# A minibinder against a bacterial polyketide cyclase

Our target was a polyketide cyclase from bacteria, possibly one domain of the full protein.

Target sequence: MSQSEILNRYLSAKNAGNPDGVAACFTDDASVHDERNTHEGRAAIRAWSADAIKRYRLQSTLVELAAKDNILTAQIRVQGDFAGSPATLEHQFTLQDDLIRRLEIS

We began with a helical minibinder of 90 residues: SSEELVEELREILEKIERKLEEEGLYPSPEVQNLAQNFFIVAMQIVPPELKEKLFNAQFELNKAVREGDEEGAKETIREVIELGEEILEQ

Modelled complex:
Amino acid sequence: MSQSEILNRYLSAKNAGNPDGVAACFTDDASVHDERNTHEGRAAIRAWSADAIKRYRLQSTLVELAAKDNILTAQIRVQGDFAGSPATLEHQFTLQDDLIRRLEIS
Amino acid sequence: SSEELVEELREILEKIERKLEEEGLYPSPEVQNLAQNFFIVAMQIVPPELKEKLFNAQFELNKAVREGDEEGAKETIREVIELGEEILEQ
């Protein structure tokens, strides 16, 4: 399974407003770290995604992608109902077993 | 490797073209998924002078599909094909 495939699944699920699909991209023990919060495990990640979709109606568009080893570093333009939209944020995906083990957003 | 990404891009583009010939220019859900794979692979090998066009095509396709803009979606999928051909010529 290619690294492009998991990124496609993540972006597609996120843009379709599908929190179950977003959570399915992650390993059981995965974490998501943004500037304010850490979300550990699939249940917390699902809740994080569902809340973001509901509150902000996010749309994510890929700006740049670099792949090295098991890390994808993507610049993603995020648009939604939030102050400072649109914003281009760095998403660093650490992959394990063809799933996301860690996502860091800055 | 760059060679592997170029081959992957070529395969994706061929699949898109085949589907459009079979189904018409409006991108079905399957073509939309192929286009997303195209953008992800292309973004890793695109020349600097084409990066903005690639981003805009991605943004415009997603917007057109969400808004039901049939002519916009058809126009943008043609741009995807042209961009793919241009990238593969590099």
């Amino acid at each position: 399974m290619s690294q492009s495939e998991i990124l496609n699944r993540y972006l597609s699920a996120k843009n379709a407003g599908n929190p179950d699909g977003v959570a399915a991209c992650f390993t059981d023990d995965a974490s998501v770290h943004d500037e304010r919060n850490t979300h550990e495990g699939r249940a917390a990640i699902r809740a994080w995604s569902a809340d973001a979709i509901k509150r902000y109606r996010l749309q994510s568009t890929l700006v740049e992608l670099a792949a090295k080893d098991n890390i994808l570093t993507a610049q993603i333009r995020v648009q939604g109902d939030f102050a400072g939209s649109p914003a281009t944020l760095e998403h660093q995906f650490t992959l394990q077993d063809d799933l996301i083990r860690r996502l860091e957003i800055s | 490797s760059s060679e592997e990404l170029v081959e992957e891009l070529r395969e994706i583009l061929e699949k898109i073209e085949r589907k459009l010939e079979e189904e018409g220019l409006y991108p079905s859900p399957e073509v939309q998924n192929l286009a997303q794979n195209f953008f992800i692979v292309a973004m890793q090998i695109v020349p600097p002078e084409l990066k903005e066009k690639l981003f805009n095509a991605q943004f415009e396709l997603n917007k057109a599909v969400r808004e039901g803009d049939e002519e916009g979606a058809k126009e943008t999928i043609r741009e995807v094909i042209e961009l793919g051909e241009e990238i593969l010529e590099q």

The site combined a target helix, from S4 to N15, with a strand from Q59 to A67 and nearby R77. The binder's second helix reached across the target's helix and strand, while its third lay along the strand.

Every structure and outcome here was computed, and none was checked by experiment. Each candidate was compared with the parent sequence, meaning the best design up to that point.

## Along the target's strand

The first candidate changed F to V at position 55, in the binder's third helix, where the ring had rested on target T61, L62, V63 and R77. Predicted affinity was higher, and this became the parent sequence. Valine touched only V63, but binder I40 now reached target L62, so the smaller residue may have let the helices settle differently.

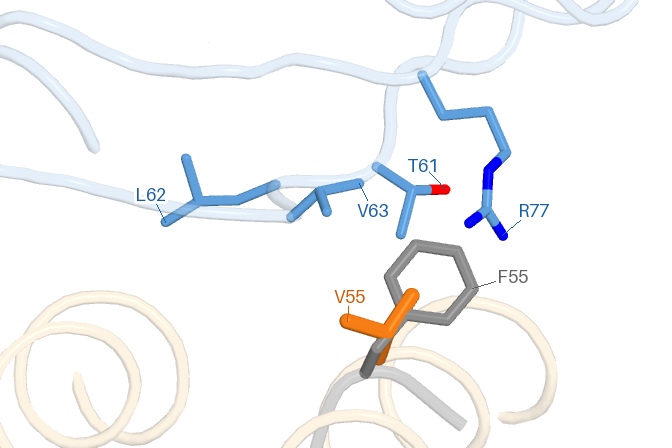
F to V at position 55 beside target T61, L62, V63 and R77, with the old side chain gray, the new one orange and the target's residues blue. These views use one predicted model apiece and draw its polar contacts as dashes; some don't hold up in repeat predictions, and the text doesn't count them.

Further along that helix came N to K at position 62, where asparagine had only grazed target N15, Q59 and S60. The candidate was inferior by the score and was dropped. Lysine hydrogen-bonded to the S60 backbone, but binder K51 and F59 lost contacts, which perhaps outweighed the gain.

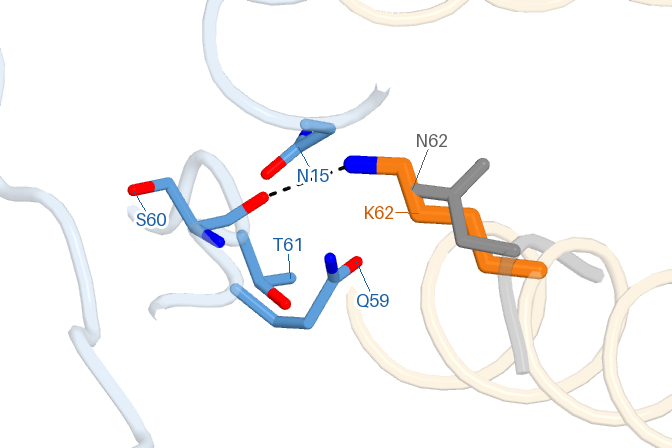
N to K at position 62, near target N15, Q59, S60 and T61.

## Between the target's helix and strand

In the binder's second helix, we had F to Y at position 39, whose ring had hardly reached target L62. This edit was expected to reduce affinity and was not kept. Tyrosine was just as peripheral, and the contacts offered no explanation.

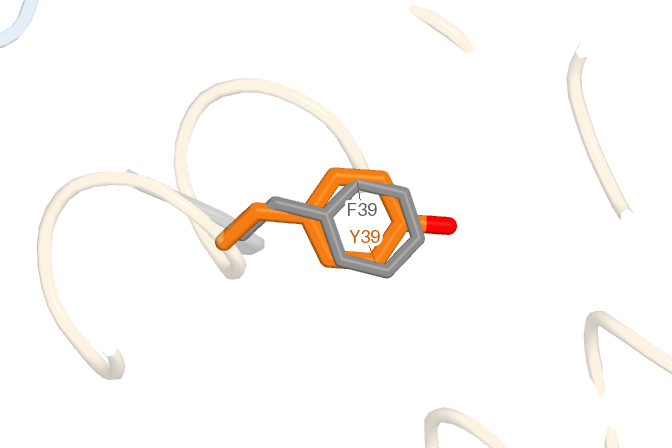
F to Y at position 39, with no target residue close enough to be drawn.

Next door was I to M at position 40. Isoleucine had nestled against target S4, L7, N8 and L62. Predicted affinity was far lower, so isoleucine stayed. Methionine missed S4, and binder N33 and Q36 lost contacts with target N8, suggesting that a compact, branched side chain seated this helix better.

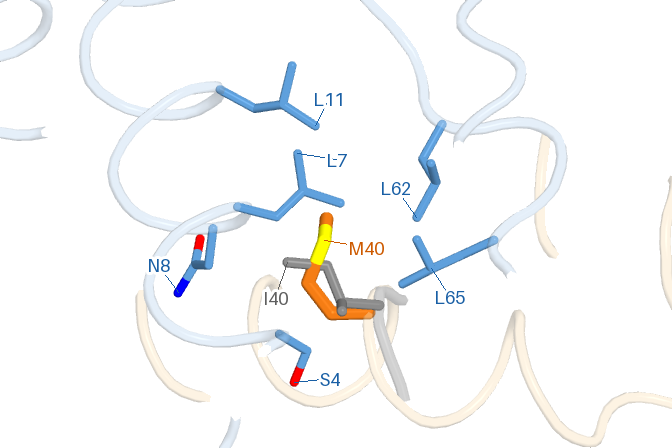
I to M at position 40, among target S4, L7, N8, L11, L62 and L65.

The next candidate paired N to H at position 37 with Q to L at position 44. The asparagine had hydrogen-bonded to target N8, and the glutamine had leaned on target L65. By the model, it was more likely to bind, and both edits were carried forward. Histidine hydrogen-bonded to S4 and lay against S4 and N8, leucine covered L65 and A66, and binder E8 gained a bond to S4. Both replacements plausibly suited their surroundings, though this candidate could not divide the credit.

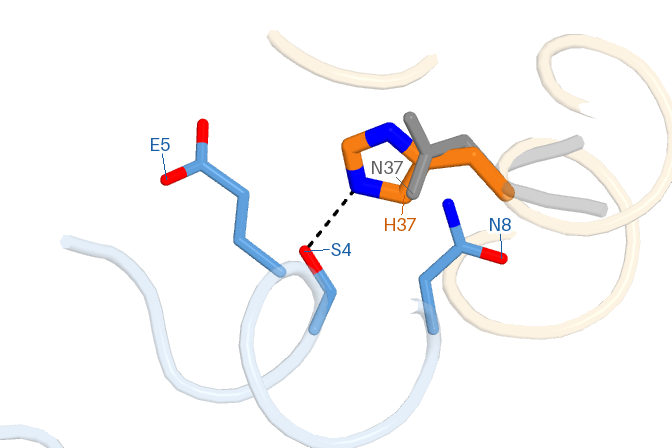
N to H at position 37, facing target S4, E5 and N8.

## The binder's third helix

On this parent sequence came N to K at position 62 again, where asparagine now had no steady target contact. This time the candidate was superior by the score, and lysine was kept. It hydrogen-bonded to the target's S60 backbone and also to T61, without the earlier losses elsewhere. The value of this edit apparently depended on the surrounding interface.

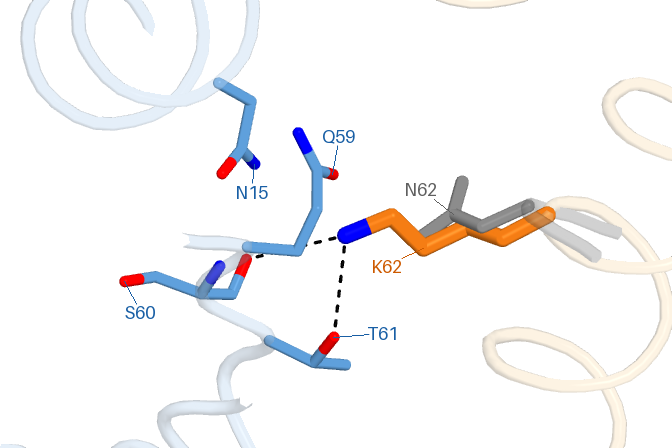
N to K at position 62, with target N15, Q59, S60 and T61.

Four edits then came together: K to H at position 51, Q to E at position 58, F to L at position 59 and K to Q at position 62. Binder K51 had formed a salt bridge with target E64, and Q58 had touched T61 and bonded to the L62 backbone. Binder F59 had covered T61, V63 and R77, while K62 had bonded to S60 and T61.

Predicted affinity was higher, and all four entered the parent sequence. H51 hydrogen-bonded to target E64, E58 still touched T61, and L59 rested on T61 and R77. Q62 retained the lysine's bonds and added contact with target Q59. Shedding positive charge near R77 may have helped, but no single edit could claim the gain.

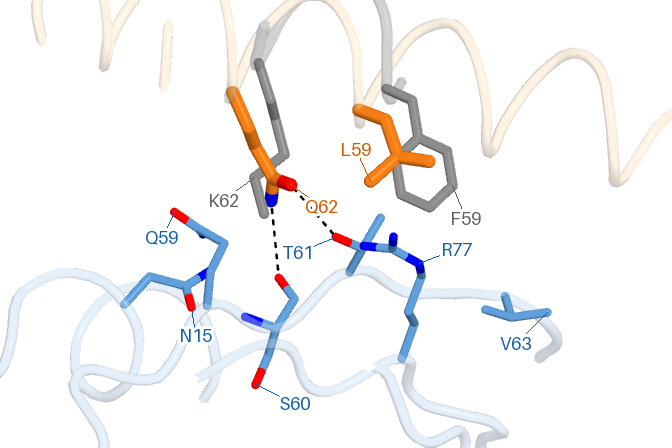
K to Q at position 62 and F to L at position 59, with target N15, Q59, S60, T61, V63 and R77.

One reversal followed, E to Q at position 58, where glutamate had touched target T61. Predicted affinity was essentially unchanged, and glutamate stayed. Glutamine recovered the bond to the L62 backbone, so neither that bond nor the negative charge seemed decisive.

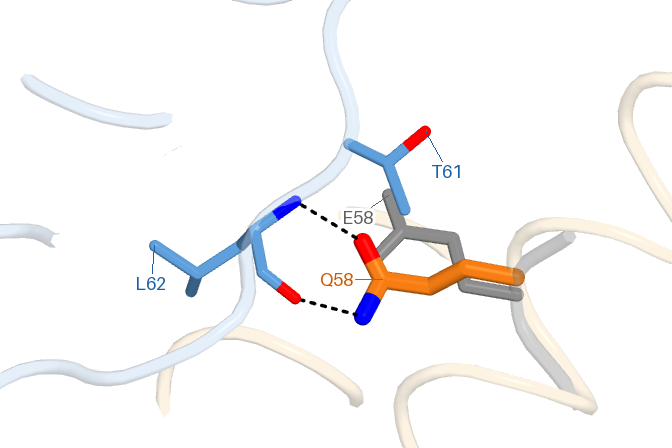
E to Q at position 58, beside target T61 and L62.

## Facing the target's helix

Another reversal was H to N at position 37. Histidine had lain across target S4, E5 and N8, hydrogen-bonding to S4 and, through its backbone, to N8. The model rated this candidate less likely to bind, so histidine remained. Asparagine still bonded to S4 but covered only N8, suggesting that the ring's broader surface mattered.

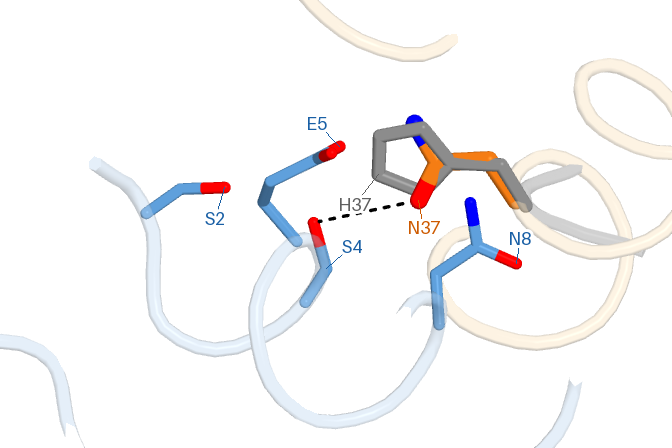
H to N at position 37, near target S2, S4, E5 and N8.

Then came Q to N at position 36, where glutamine had hydrogen-bonded to target N8 and S12 and touched L11. The two designs were about level by the score, and the parent sequence stood. The shorter asparagine scarcely reached N8 and S12, so those bonds appeared dispensable.

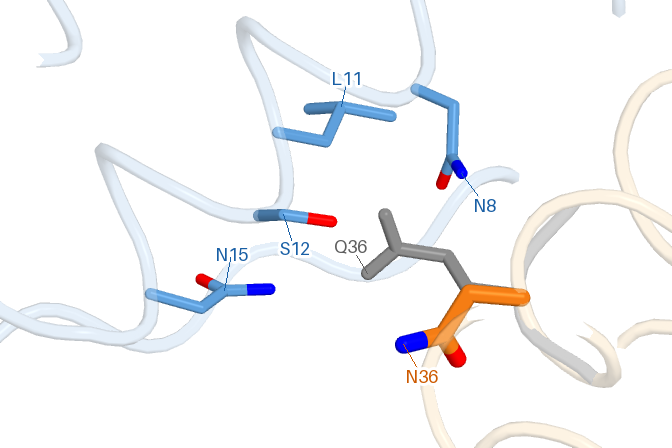
Q to N at position 36, opposite target N8, L11, S12 and N15.

## The strand from T61 to A67

Back in the third helix, the edit was E to K at position 58, replacing the glutamate against target T61. It was expected to reduce affinity and was discarded. Lysine made little contact, and binder L59 came away from T61 and R77. Since glutamine had been tolerated, the added length or positive charge was the likely trouble.

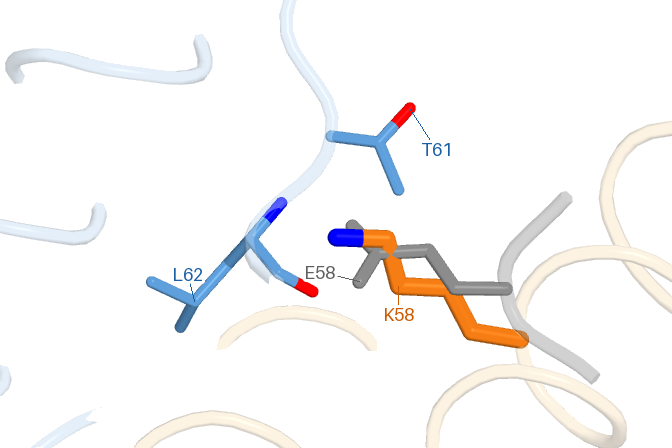
E to K at position 58, near target T61 and L62.

In the second helix came M to Y at position 43, where methionine had stretched along target L62 through L65. Predicted affinity was lower, and methionine was retained. Tyrosine kept those contacts and bonded to the L62 backbone, but binder Q62 lost its hold on target Q59 and S60. The rigid ring may have shifted the binder along the strand.

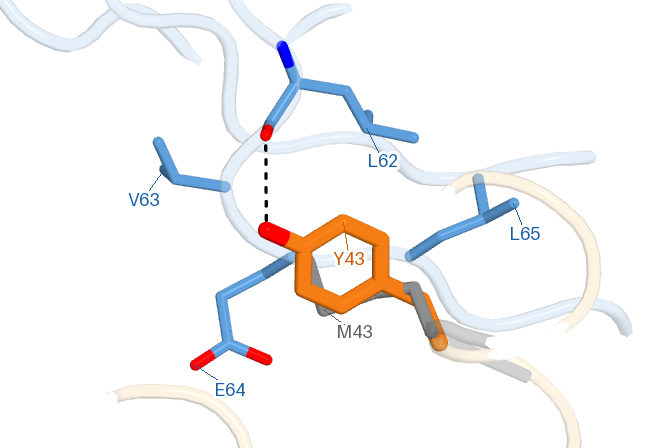
M to Y at position 43, against target L62, V63, E64 and L65.

We then revisited the first edit with V to F at position 55, where valine had touched only target V63. Predicted affinity barely moved, so valine stayed. The ring regained T61 and R77 without any evident benefit. Valine's early advantage may have depended on neighbors since replaced, such as binder F59.

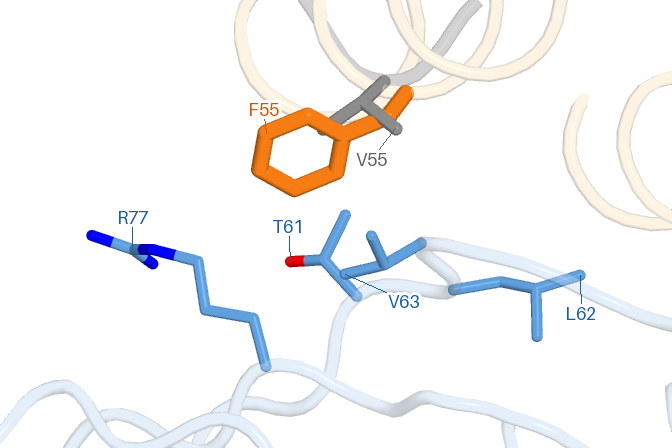
V to F at position 55, with target T61, L62, V63 and R77.

The following candidate carried L to Y at position 44, where leucine had covered target L65 and A66. It proved inferior by the score and was set aside. Tyrosine touched L65 and A67 instead, and perhaps its larger, polar-tipped ring fitted this nonpolar patch less well.

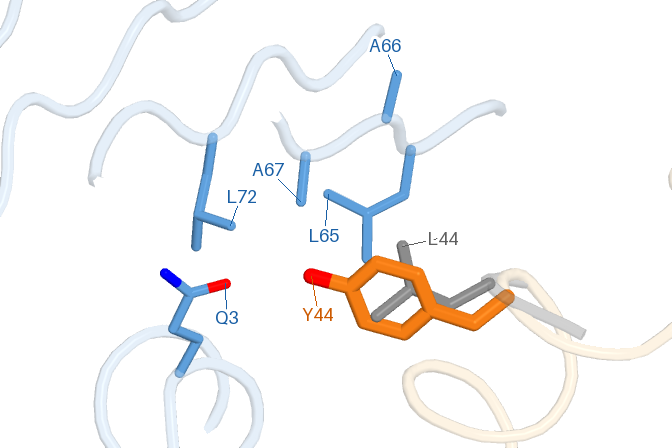
L to Y at position 44, near target Q3, L65, A66, A67 and L72.

## The rim of the site and the target's helix

Next were E to F at position 8, L to F at position 44, Q to A at position 62 and R to L at position 66. Binder E8, in the first helix, had hydrogen-bonded to target S2 and S4, and L44 had covered L65 and A66. Binder Q62 had bonded to S60 and T61, while R66 had only brushed target Q59.

By the model, this candidate was far less likely to bind, and none of its edits survived. Both phenylalanines reached target M1, and F44 also spanned L65 to A67, but A62 and L66 made no steady contact. Losing hydrogen bonds at both ends of the site was a plausible cause, though the edits could not be separated.

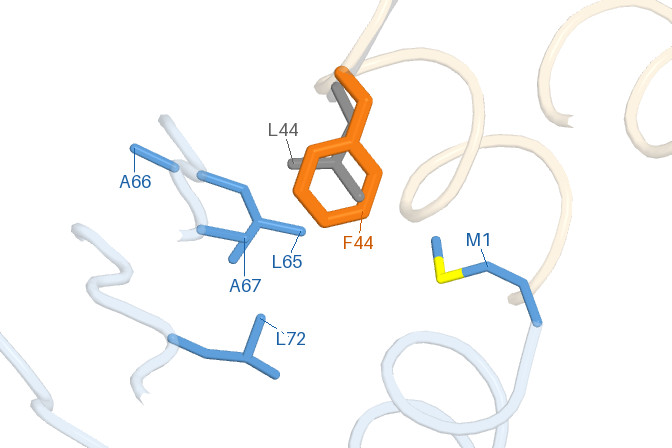
L to F at position 44, among target M1, L65, A66, A67 and L72.

Another candidate had Q to L at position 36, replacing the glutamine bonded to target N8 and S12. Predicted affinity was much the same, and the parent sequence was kept. Leucine rested on L11 and S12, again suggesting that this position did not need its hydrogen bonds.

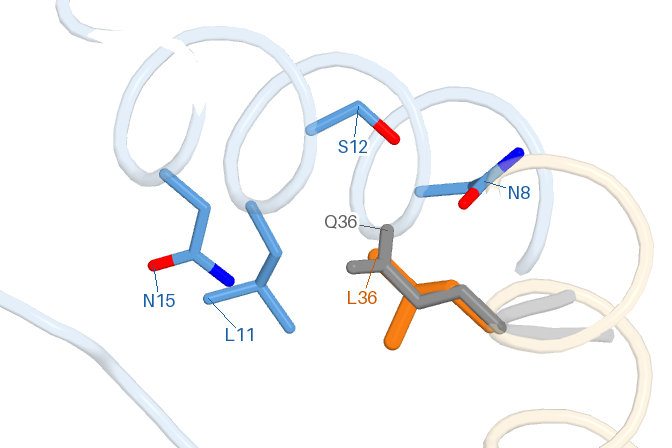
Q to L at position 36, facing target N8, L11, S12 and N15.

We also had E to M at position 8 with I to L at position 40. Glutamate had bonded to target S2 and S4, and isoleucine had sat against S4, L7, N8 and L62. The pair was expected to reduce affinity greatly and was rejected. Methionine merely touched S2, while leucine kept L7, N8 and L62. Both positions thus let go of S4, and either loss could have been responsible.

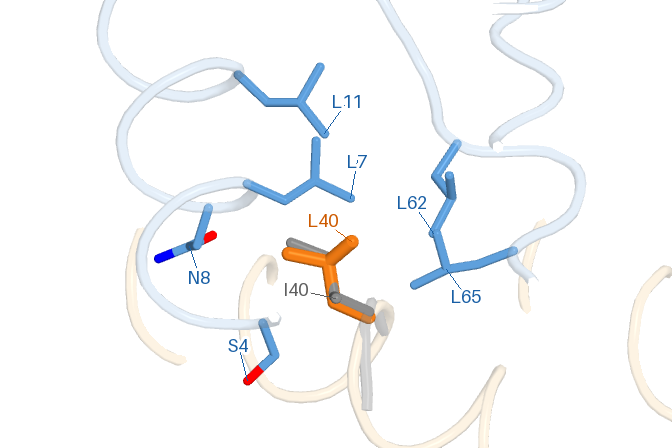
I to L at position 40, among target S4, L7, N8, L11, L62 and L65.

## What the target wants

The best design overall was the seventh candidate, carrying H37, L44, H51, V55, E58, L59 and Q62. It was far superior to the start by the score, and its modelled interface was confident.

Final sequence: SSEELVEELREILEKIERKLEEEGLYPSPEVQNLAQHFFIVAMLIVPPELHEKLVNAELELQKAVREGDEEGAKETIREVIELGEEILEQ

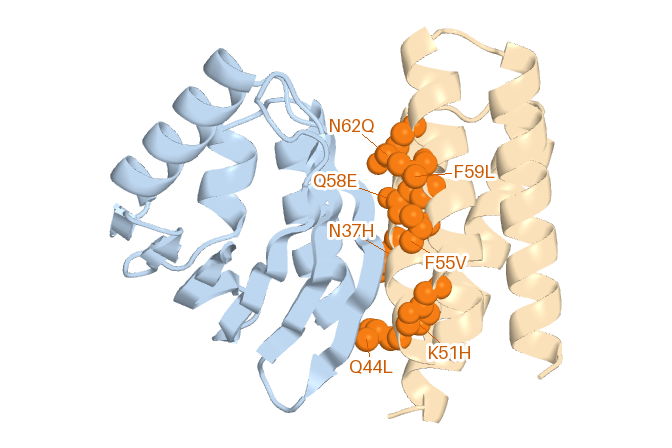
The final complex, with the target pale blue, the binder pale orange and side chains that differ from the start as orange spheres.

Against the target's helix, the predictions favored a branched isoleucine at binder position 40 and a histidine ring at 37, both touching target S4. Binder E8 also bonded there, although it was never changed alone. Along the strand, they favored flexible methionine at 43 and leucine at 44 over tyrosine. The preferred design also had hydrogen-bonding side chains at 51, for target E64, and at 62, for S60 and T61, with leucine at 59 against T61 and R77.

There was room for choice: position 36 accepted glutamine, asparagine or leucine, 55 eventually took valine or phenylalanine, and 58 took glutamate or glutamine. The predictions argued against methionine at 40, lysine at 58, tyrosine at 39, 43 or 44, and combinations that stripped the hydrogen bonds from the rim of the site.